The target is an RRM domain-containing protein from Euteleostomi.

Target sequence: LASTIVQVTNLSSAVSSEQMRTLFAFLGDIEELRLYPPDNTPLSFSSKVCYVKYREPSSVGVAQHLTNTVFIDRALIVVPCFLQPTVL

Starting nanobody, numbered sequentially along its chain: QVKLQESGGGLVQPGESLTLSCAVSVRDFSDYMVGWYRQAPGKQREMVASILSEDIILYLDSVKGRFTVSRDNTKNTVKLQMNSLKPEDTAIYYCNAGSPGSSRYDKYWGQGTQVTVSS

Predicted structure:
């Protein structure tokens, strides 16, 4: 079982898709990245979630090293996503 | 190739401080995400702190508030200020560097420097 997608949760409400792309590009070649809710969504108090699809499955393992590191104001949770999301 | 050289490790008592330093021999240092990992015996290597820019800094949750990572792009150095050291911080600390779009941000490693916090 080799996933090319990570789910990133416990994200700061202040995070932007540009910040996510900049950070996660150091972990591998990004094919697609989607942040929910999207940038500039008003009055977002819930945690954001980001899905990052990589070119290579090995990048999923590398990205998981970011789990429990604080980015902005919350510790990231980075796990493999084995679902096949159609929106990616 | 990229060469990384750590310094500053040692033996200290709990509550004391250490500063680790890493010299990184690259041409475009500001393009690299640089930082520190650690590995205790029998455990997996874990990210302690990494920095790309003032806006993109990561800290392991258990060291946030005690450790500070910084970089000097004119001297190609990255430093880790470790305050309020605890026995669980005992590990070999590795400097690392990676550039965007590589298959691994953690591709380049130093040889490591030992930090021991004795009870």
């Amino acid at each position: 079982l080799a996933s090319t997608i990570v789910q990133v949760t416990n994200l700061s409400s202040a995070v932007s898709s540009e910040q996510m792309r900049t950070l996660f590009a150091f972990l591998g070649d990004i094919e697609e990245l989607r942040l929910y809710p999207p940038d500039n969504t008003p009055l977002s108090f819930s945690s954001k979630v980001c899905y990052v699809k990589y070119r290579e499955p090995s990048s999923v393992g590398v990205a998981q090293h970011l789990t429990n590191t604080v980015f902005i104001d919350r510790a990231l949770i980075v796990v493999p996503c084995f679902l096949q999301p159609t929106v990616l | 190739q990229v060469k990384l050289q750590e310094s500053g490790g040692g033996l200290v008592q709990p509550g004391e401080s250490l500063t680790l330093s890493c010299a990184v021999s690259v041409r475009d240092f500001s393009d690299y995400m640089v930082g520190w990992y650690r590995q205790a015996p029998g455990k997996q290597r874990e990210m302690v702190a990494s920095i790309l820019s003032e806006d993109i800094i990561l800290y392991l949750d258990s060291v946030k508030g005690r450790f500070t990572v910084s970089r000097d792009n004119t001297k190609n150095t990255v430093k880790l200020q470790m305050n309020s050291l605890k026995p669980e911080d005992t590990a070999i600390y590795y400097c690392n560097a990676g550039s965007p779009g590589s298959s691994r941000y953690d591709k380049y490693w130093g040889q490591g420097t030992q930090v021991t916090v004795s009870s």

All structures and effects on binding described here come from a prediction model, and none from laboratory measurement.

Trial 1: what happens when the starting design, our first reference, takes L58->V in CDR2 and G98->E in CDR3?

Result: Computed binding goes down sharply, and the model cannot place the nanobody with confidence. Binder L58 had rested against target L23, L66, T69 and F71, a largely hydrophobic patch that the shorter valine may not reach. Glutamate also puts a charge where G98 only grazed target F26. Either substitution could be responsible.

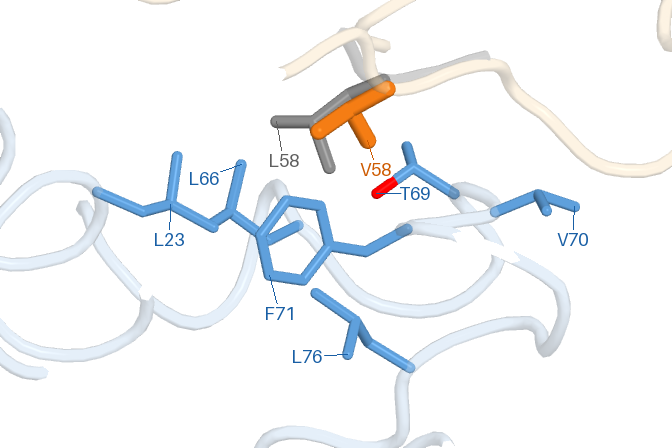
L58->V near target L23, L66, T69 and F71, with the old side chain gray, the new one orange and the target's residues blue. Here and below, any dashes link polar atoms that lie close in one sampled model; the description keeps to bonds found in a majority of the models.

Trial 2: how does the nanobody fare with L58->I and, in CDR3, Y105->F?

Result: The pair is predicted to impair binding severely, leaving no reliable complex. Both substitutions look mild. Isoleucine matches leucine in size but branches closer to the backbone, which may fit poorly against target L23 and F71. Phenylalanine keeps the ring that binder Y105 laid against target F26 and drops only its hydroxyl.

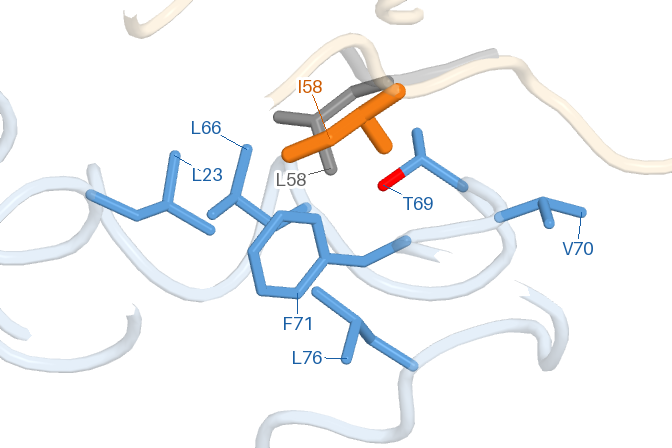
L58->I beside target L23, L66, T69 and F71.

Trial 3: what do the CDR3 substitutions S103->A and Y105->W do?

Result: Computed binding is essentially unchanged, and the reference stays. Binder S103 skimmed target L27, and alanine lightly meets F26 and G28 as well. Tryptophan gives up the tyrosine's packing against target F26 and only brushes L27. This stretch of the loop seems to have some freedom in the starting design.

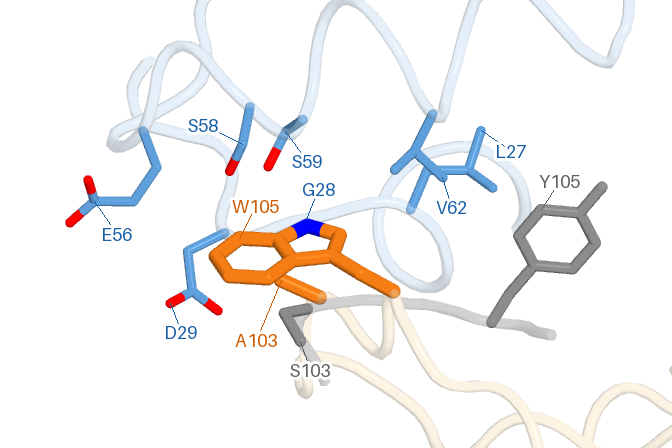
Y105->W and S103->A with target L27, G28 and V62.

Trial 4: what follows from L58->F together with Y105->P?

Result: Predicted binding falls steeply, with no dependable placement on the target. Phenylalanine is hydrophobic like binder L58, but its rigid ring may be too bulky beside target L23 and F71. Proline removes the aromatic contact with target F26 and constrains the CDR3 backbone.

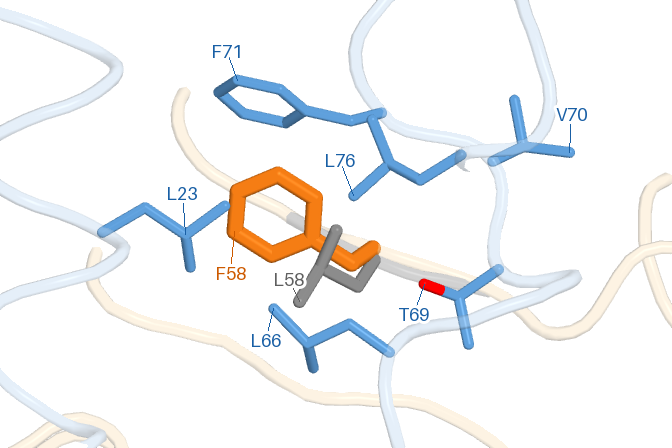
L58->F among target L23, L66, T69 and F71.

Trial 5: how do P100->L and R104->F, both in CDR3, affect the design?

Result: They are predicted to impair binding greatly, and the complex becomes uncertain. Binder P100 lay against target F26, and R104 against target V62. Hydrophobic replacements sound suitable for such partners, but leucine loosens the backbone and phenylalanine trades a flexible, charged chain for a stiff ring. The old contacts do not settle which matters.

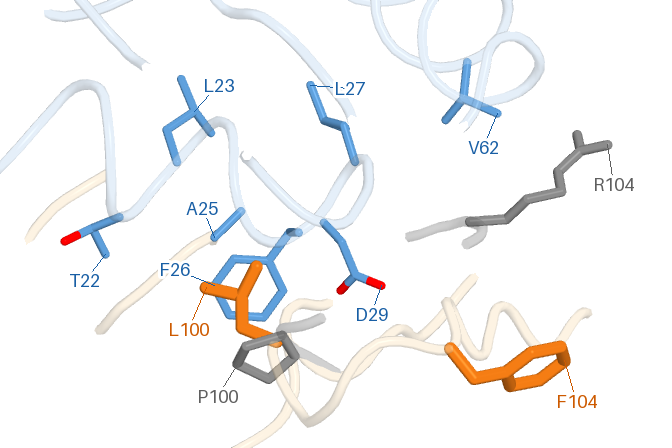
R104->F and P100->L near target F26, L27 and V62.

Trial 6: what comes of Y59->F in CDR2 with D106->R in CDR3?

Result: Computed binding goes up by a large margin, and this variant becomes the reference. Binder F59 keeps the tyrosine's main-chain hydrogen bond to target V70, which needs no hydroxyl. Binder D106 had no steady partner, whereas the longer arginine lies against target H65.

The rest of the interface shifts too. Binder G101 now forms a main-chain hydrogen bond with target F26, binder S102 meets target V62, and binder K64 hydrogen bonds to the backbone of target D73. Some packing disappears: binder M33 leaves target L23, binder M47 leaves target L66, and binder L58 leaves target T69. A better-seated CDR3 is a plausible explanation, though neither substitution is tried alone.

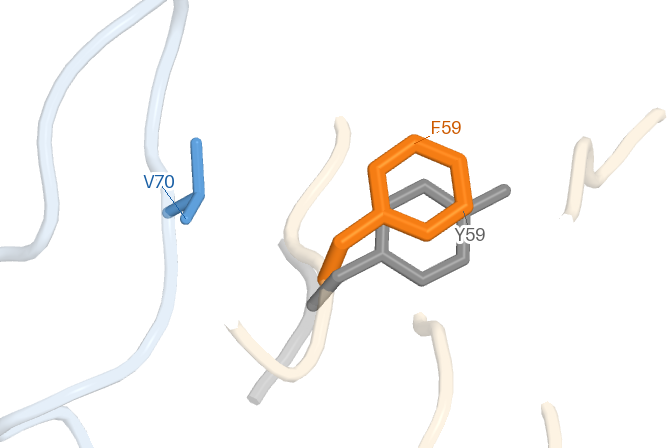
Y59->F next to target V70.

Trial 7: with F59 and R106 carried forward, what is the effect of I56->H in CDR2 and Y105->I?

Result: Modelled binding drops heavily, and no trustworthy arrangement emerges. Binder I56 sat against target Q19, T22, L23 and F71, where a polar histidine ring may fit badly. In this reference, binder Y105 contacts target F26, L27 and V62 and hydrogen bonds to H65. Isoleucine offers neither its ring nor its hydroxyl.

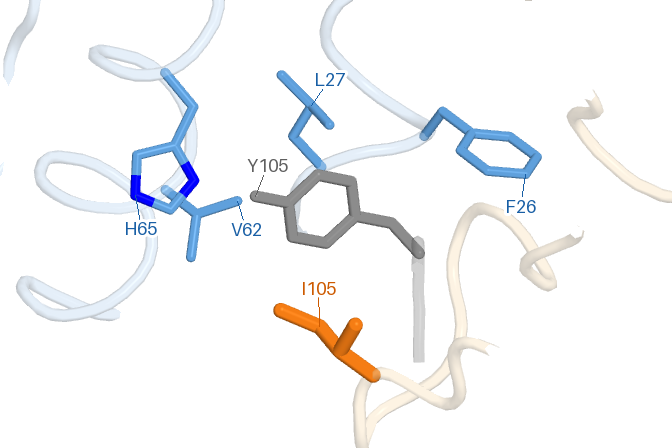
Y105->I with target F26, L27, V62 and H65.

Trial 8: what about I56->V paired with G98->L?

Result: A large loss of binding is predicted, with the nanobody's position unresolved. Valine is one carbon short of binder I56 and may leave a gap against target L23 and F71. Leucine adds bulk at binder G98, which may crowd target F26 or alter the course of CDR3.

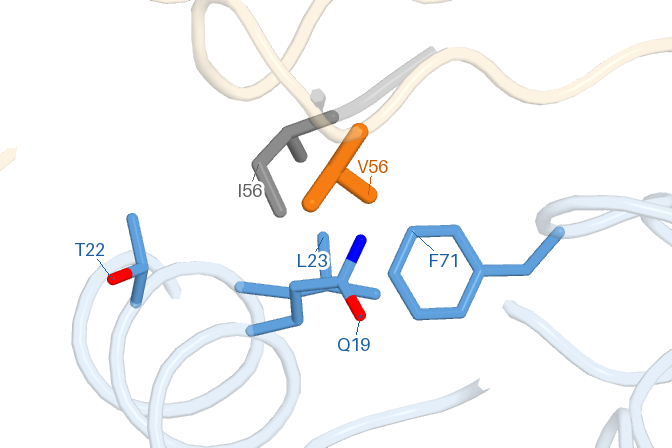
I56->V facing target Q19, T22, L23 and F71.

Trial 9: how does the reference respond to D55->E in CDR2 and Y105->W?

Result: Computed binding goes down a long way, and the model finds no convincing complex. Binder D55 hydrogen bonded to target Q19 through its backbone, which glutamate could in principle also do. Tryptophan was tolerated in trial 3, but binder Y105 is now more closely engaged, including its bond to target H65. The larger ring may no longer fit, although E55 cannot be excluded as the cause.

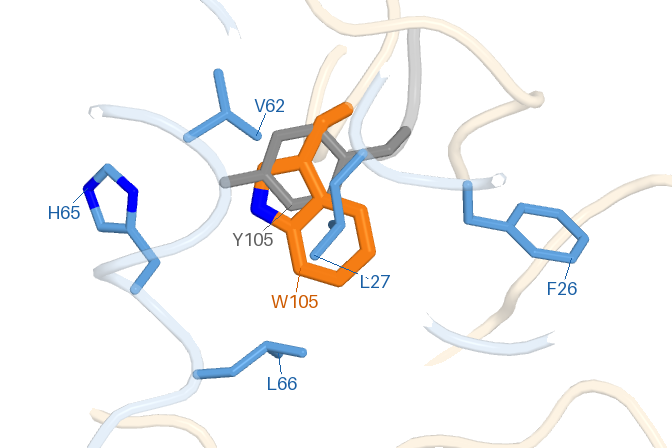
Y105->W beside target F26, L27, V62 and H65.

Trial 10: what happens with M33->I in CDR1 and L58->M?

Result: These are predicted to impair binding badly, leaving the docking uncertain. Binder M33 lay against target F26, and binder L58 against target L23 and F71. Both positions stay hydrophobic, but one gains a branch and the other loses one, suggesting that shape matters at one or both.

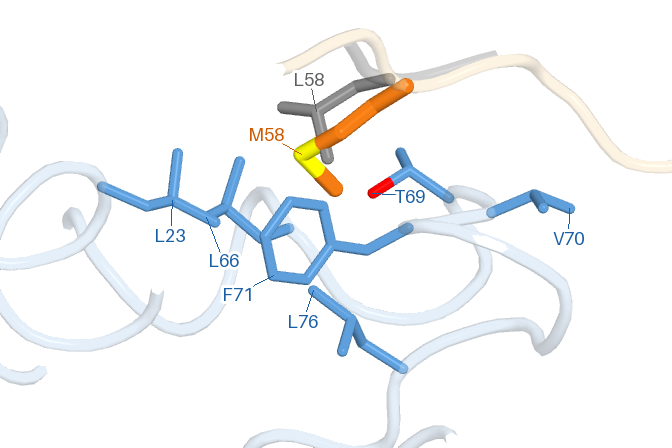
L58->M near target L23 and F71.

Trial 11: where do the CDR2 substitutions L52->K and L58->I lead?

Result: Predicted binding is far weaker, and no arrangement is well supported. Lysine brings a charge to the spot where binder L52 covered the ring of target F26. Isoleucine again changes the shape presented to target L23 and F71. It has now accompanied a large loss with different partners, which casts suspicion on it without isolating it.

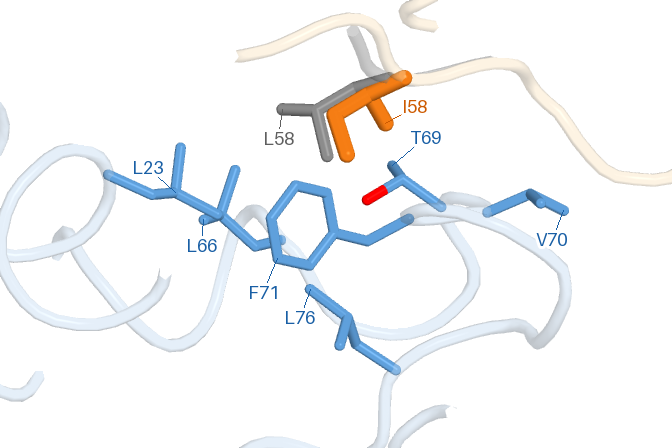
L58->I alongside target L23 and F71.

Trial 12: what is the outcome of D31->S in CDR1 with P100->M?

Result: Computed binding goes down markedly, and the model is unsure where the nanobody sits. Binder D31 only grazed target F26, while P100 rested against it. Methionine could plausibly meet that ring too, so the contacts offer no clear explanation.

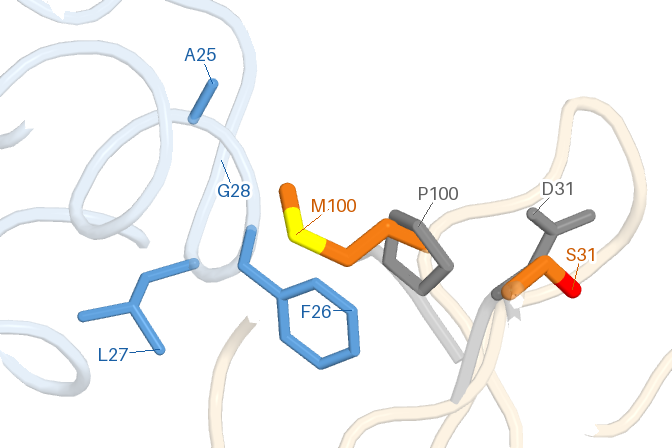
P100->M and D31->S around target A25, F26 and L27.

Trial 13: how do G101->I and R106->Y play out in CDR3?

Result: The model predicts severely impaired binding and gives no firm structure for the complex. Binder G101 made a main-chain hydrogen bond with target F26. Glycine allows a close approach and unusual backbone angles, both of which isoleucine could prevent. Tyrosine also replaces the flexible, charged arginine that lay along target H65.

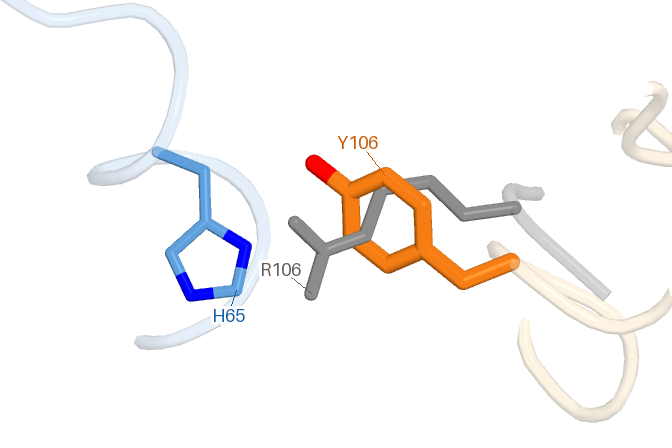
R106->Y next to target H65.

Trial 14: what do D55->L and R106->P bring?

Result: A steep decline in computed binding follows, with no credible placement. Leucine puts a greasy side chain at binder position 55, whose backbone bonded to target Q19. Proline is too short to reproduce the reach of binder R106 toward target H65, and it may kink CDR3.

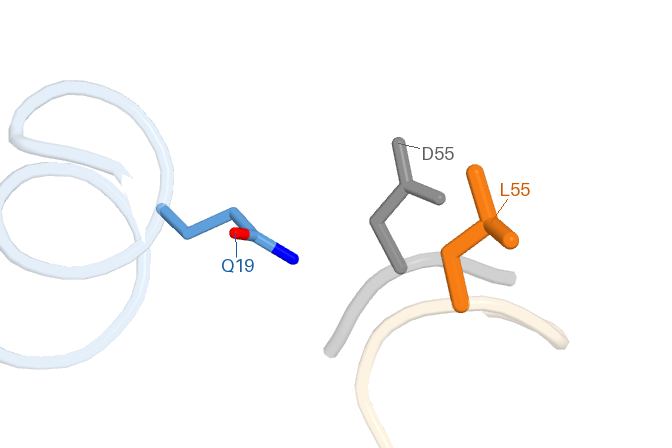
D55->L near target Q19.

Trial 15: what if D55->A is combined with S102->R in CDR3?

Result: Binding is predicted to suffer greatly, and the complex is poorly defined. The small binder S102 sat against target V62, where a long, charged arginine may lack room. Alanine keeps the backbone that bonded to target Q19, though losing the aspartate could change the shape of CDR2.

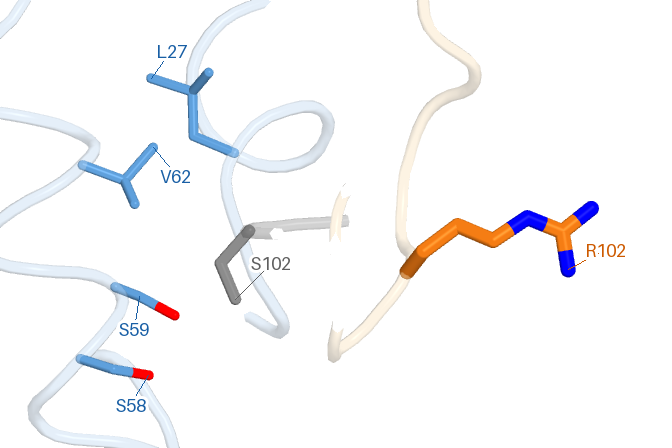
S102->R with target L27, S58, S59 and V62.

Trial 16: how does CDR2 respond to L58->T and F59->M?

Result: Computed binding goes down drastically, without a reliable docked structure. Threonine is shorter and more polar than binder L58, so it is probably a poor match for target L23 and F71. Methionine could keep the main-chain bond to target V70, but the ring of binder F59 may help hold that segment in place.

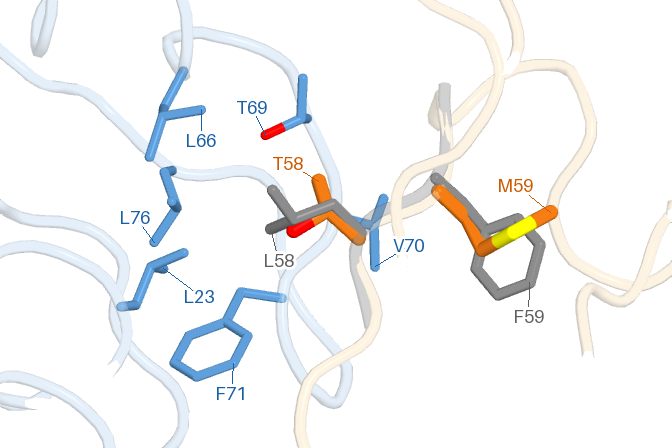
L58->T and F59->M by target L23, V70 and F71.

Trial 17: what results from L52->F and P100->Y?

Result: The substitutions are predicted to impair binding strongly, and the nanobody's placement becomes doubtful. Binder L52 and P100 both pressed against target F26. Aromatic rings can stack favorably, but adding two around the same target side chain may overcrowd it.

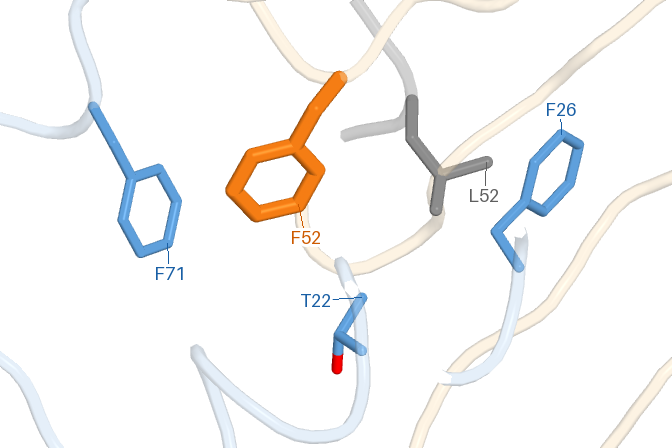
L52->F near target T22, F26 and F71.

Trial 18: what is the effect of S99->A and P100->K in CDR3?

Result: Computed binding goes up, and the variant becomes the reference. Binder A99 touches target F26 only lightly, as serine did. Binder K100 keeps proline's contact with target F26 and adds A25, probably through the hydrocarbon part of its side chain, which would leave the charged tip free to meet water. The gain belongs to the pair, but proline is evidently dispensable here.

Some hydrogen bonds are lost along the way: binder D55 to target Q19, binder K64 to target D73, and binder Y105 to target H65. None appears essential, so their loss alone is unlikely to explain the earlier setbacks.

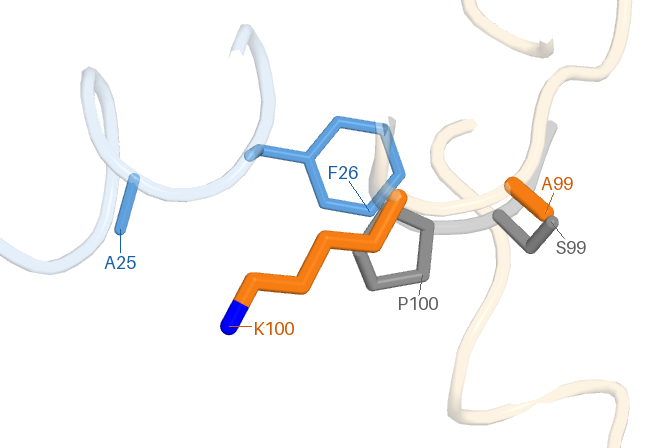
P100->K and S99->A beside target A25 and F26.

Trial 19: with A99 and K100 carried forward, what do G98->M and A99->I do?

Result: Predicted binding falls sharply, and the model cannot settle on a complex. Binder G98 and A99 made only glancing contact with target F26. Their small size may let CDR3 fold close around that ring, which larger side chains could disrupt.

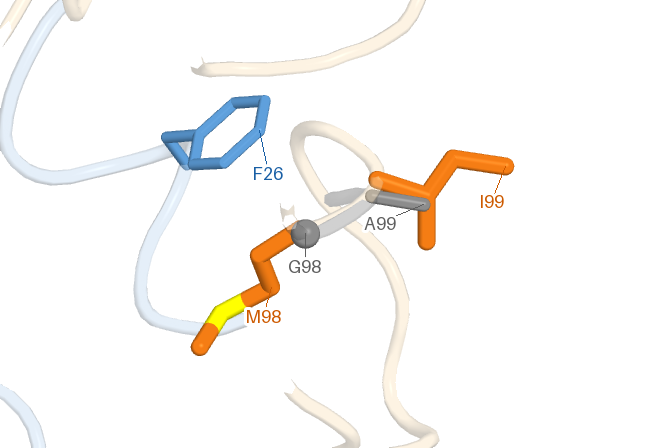
G98->M and A99->I near target F26.

The best design overall comes from trial 18 and carries Y59->F, S99->A, P100->K and D106->R. It is predicted to bind far better than the start, with a confidently modelled interface.

Final sequence: QVKLQESGGGLVQPGESLTLSCAVSVRDFSDYMVGWYRQAPGKQREMVASILSEDIILFLDSVKGRFTVSRDNTKNTVKLQMNSLKPEDTAIYYCNAGAKGSSRYRKYWGQGTQVTVSS

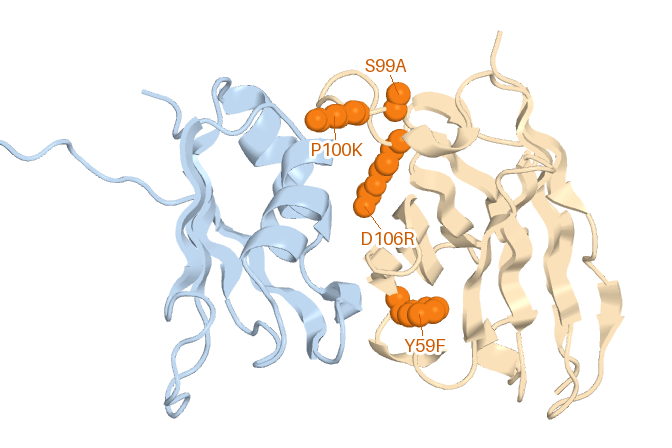
The whole final complex, with the target pale blue, the binder pale orange and the side chains that differ from the start as orange spheres.

So what does this target want? The predictions favor a binder that surrounds the helical target residue F26, here with M33, L52, K100 and Y105, while G101 bonds to its backbone. Next door, target L23 and F71 favor closely fitted aliphatic side chains, supplied by binder I56 and L58. Every variant that replaces either has much weaker computed binding, even when the substitution looks conservative.

Along the target's strand, the predictions favor the main-chain pairing of binder F59 with target V70. The framework supports it: binder M47 meets target T69, binder D61 and K64 flank target V70, and K64 bonds to the backbone of target I72. In CDR3, they favor a small S102 and an aromatic Y105 against target V62, and a long R106 against target H65.

The predictions argue against bulk at binder positions 98, 99, 101 and 102, extra rings around target F26, and reshaped or polar side chains facing target L23 and F71. Because every trial changes two residues, these preferences are inferences from pairs rather than verdicts on single substitutions.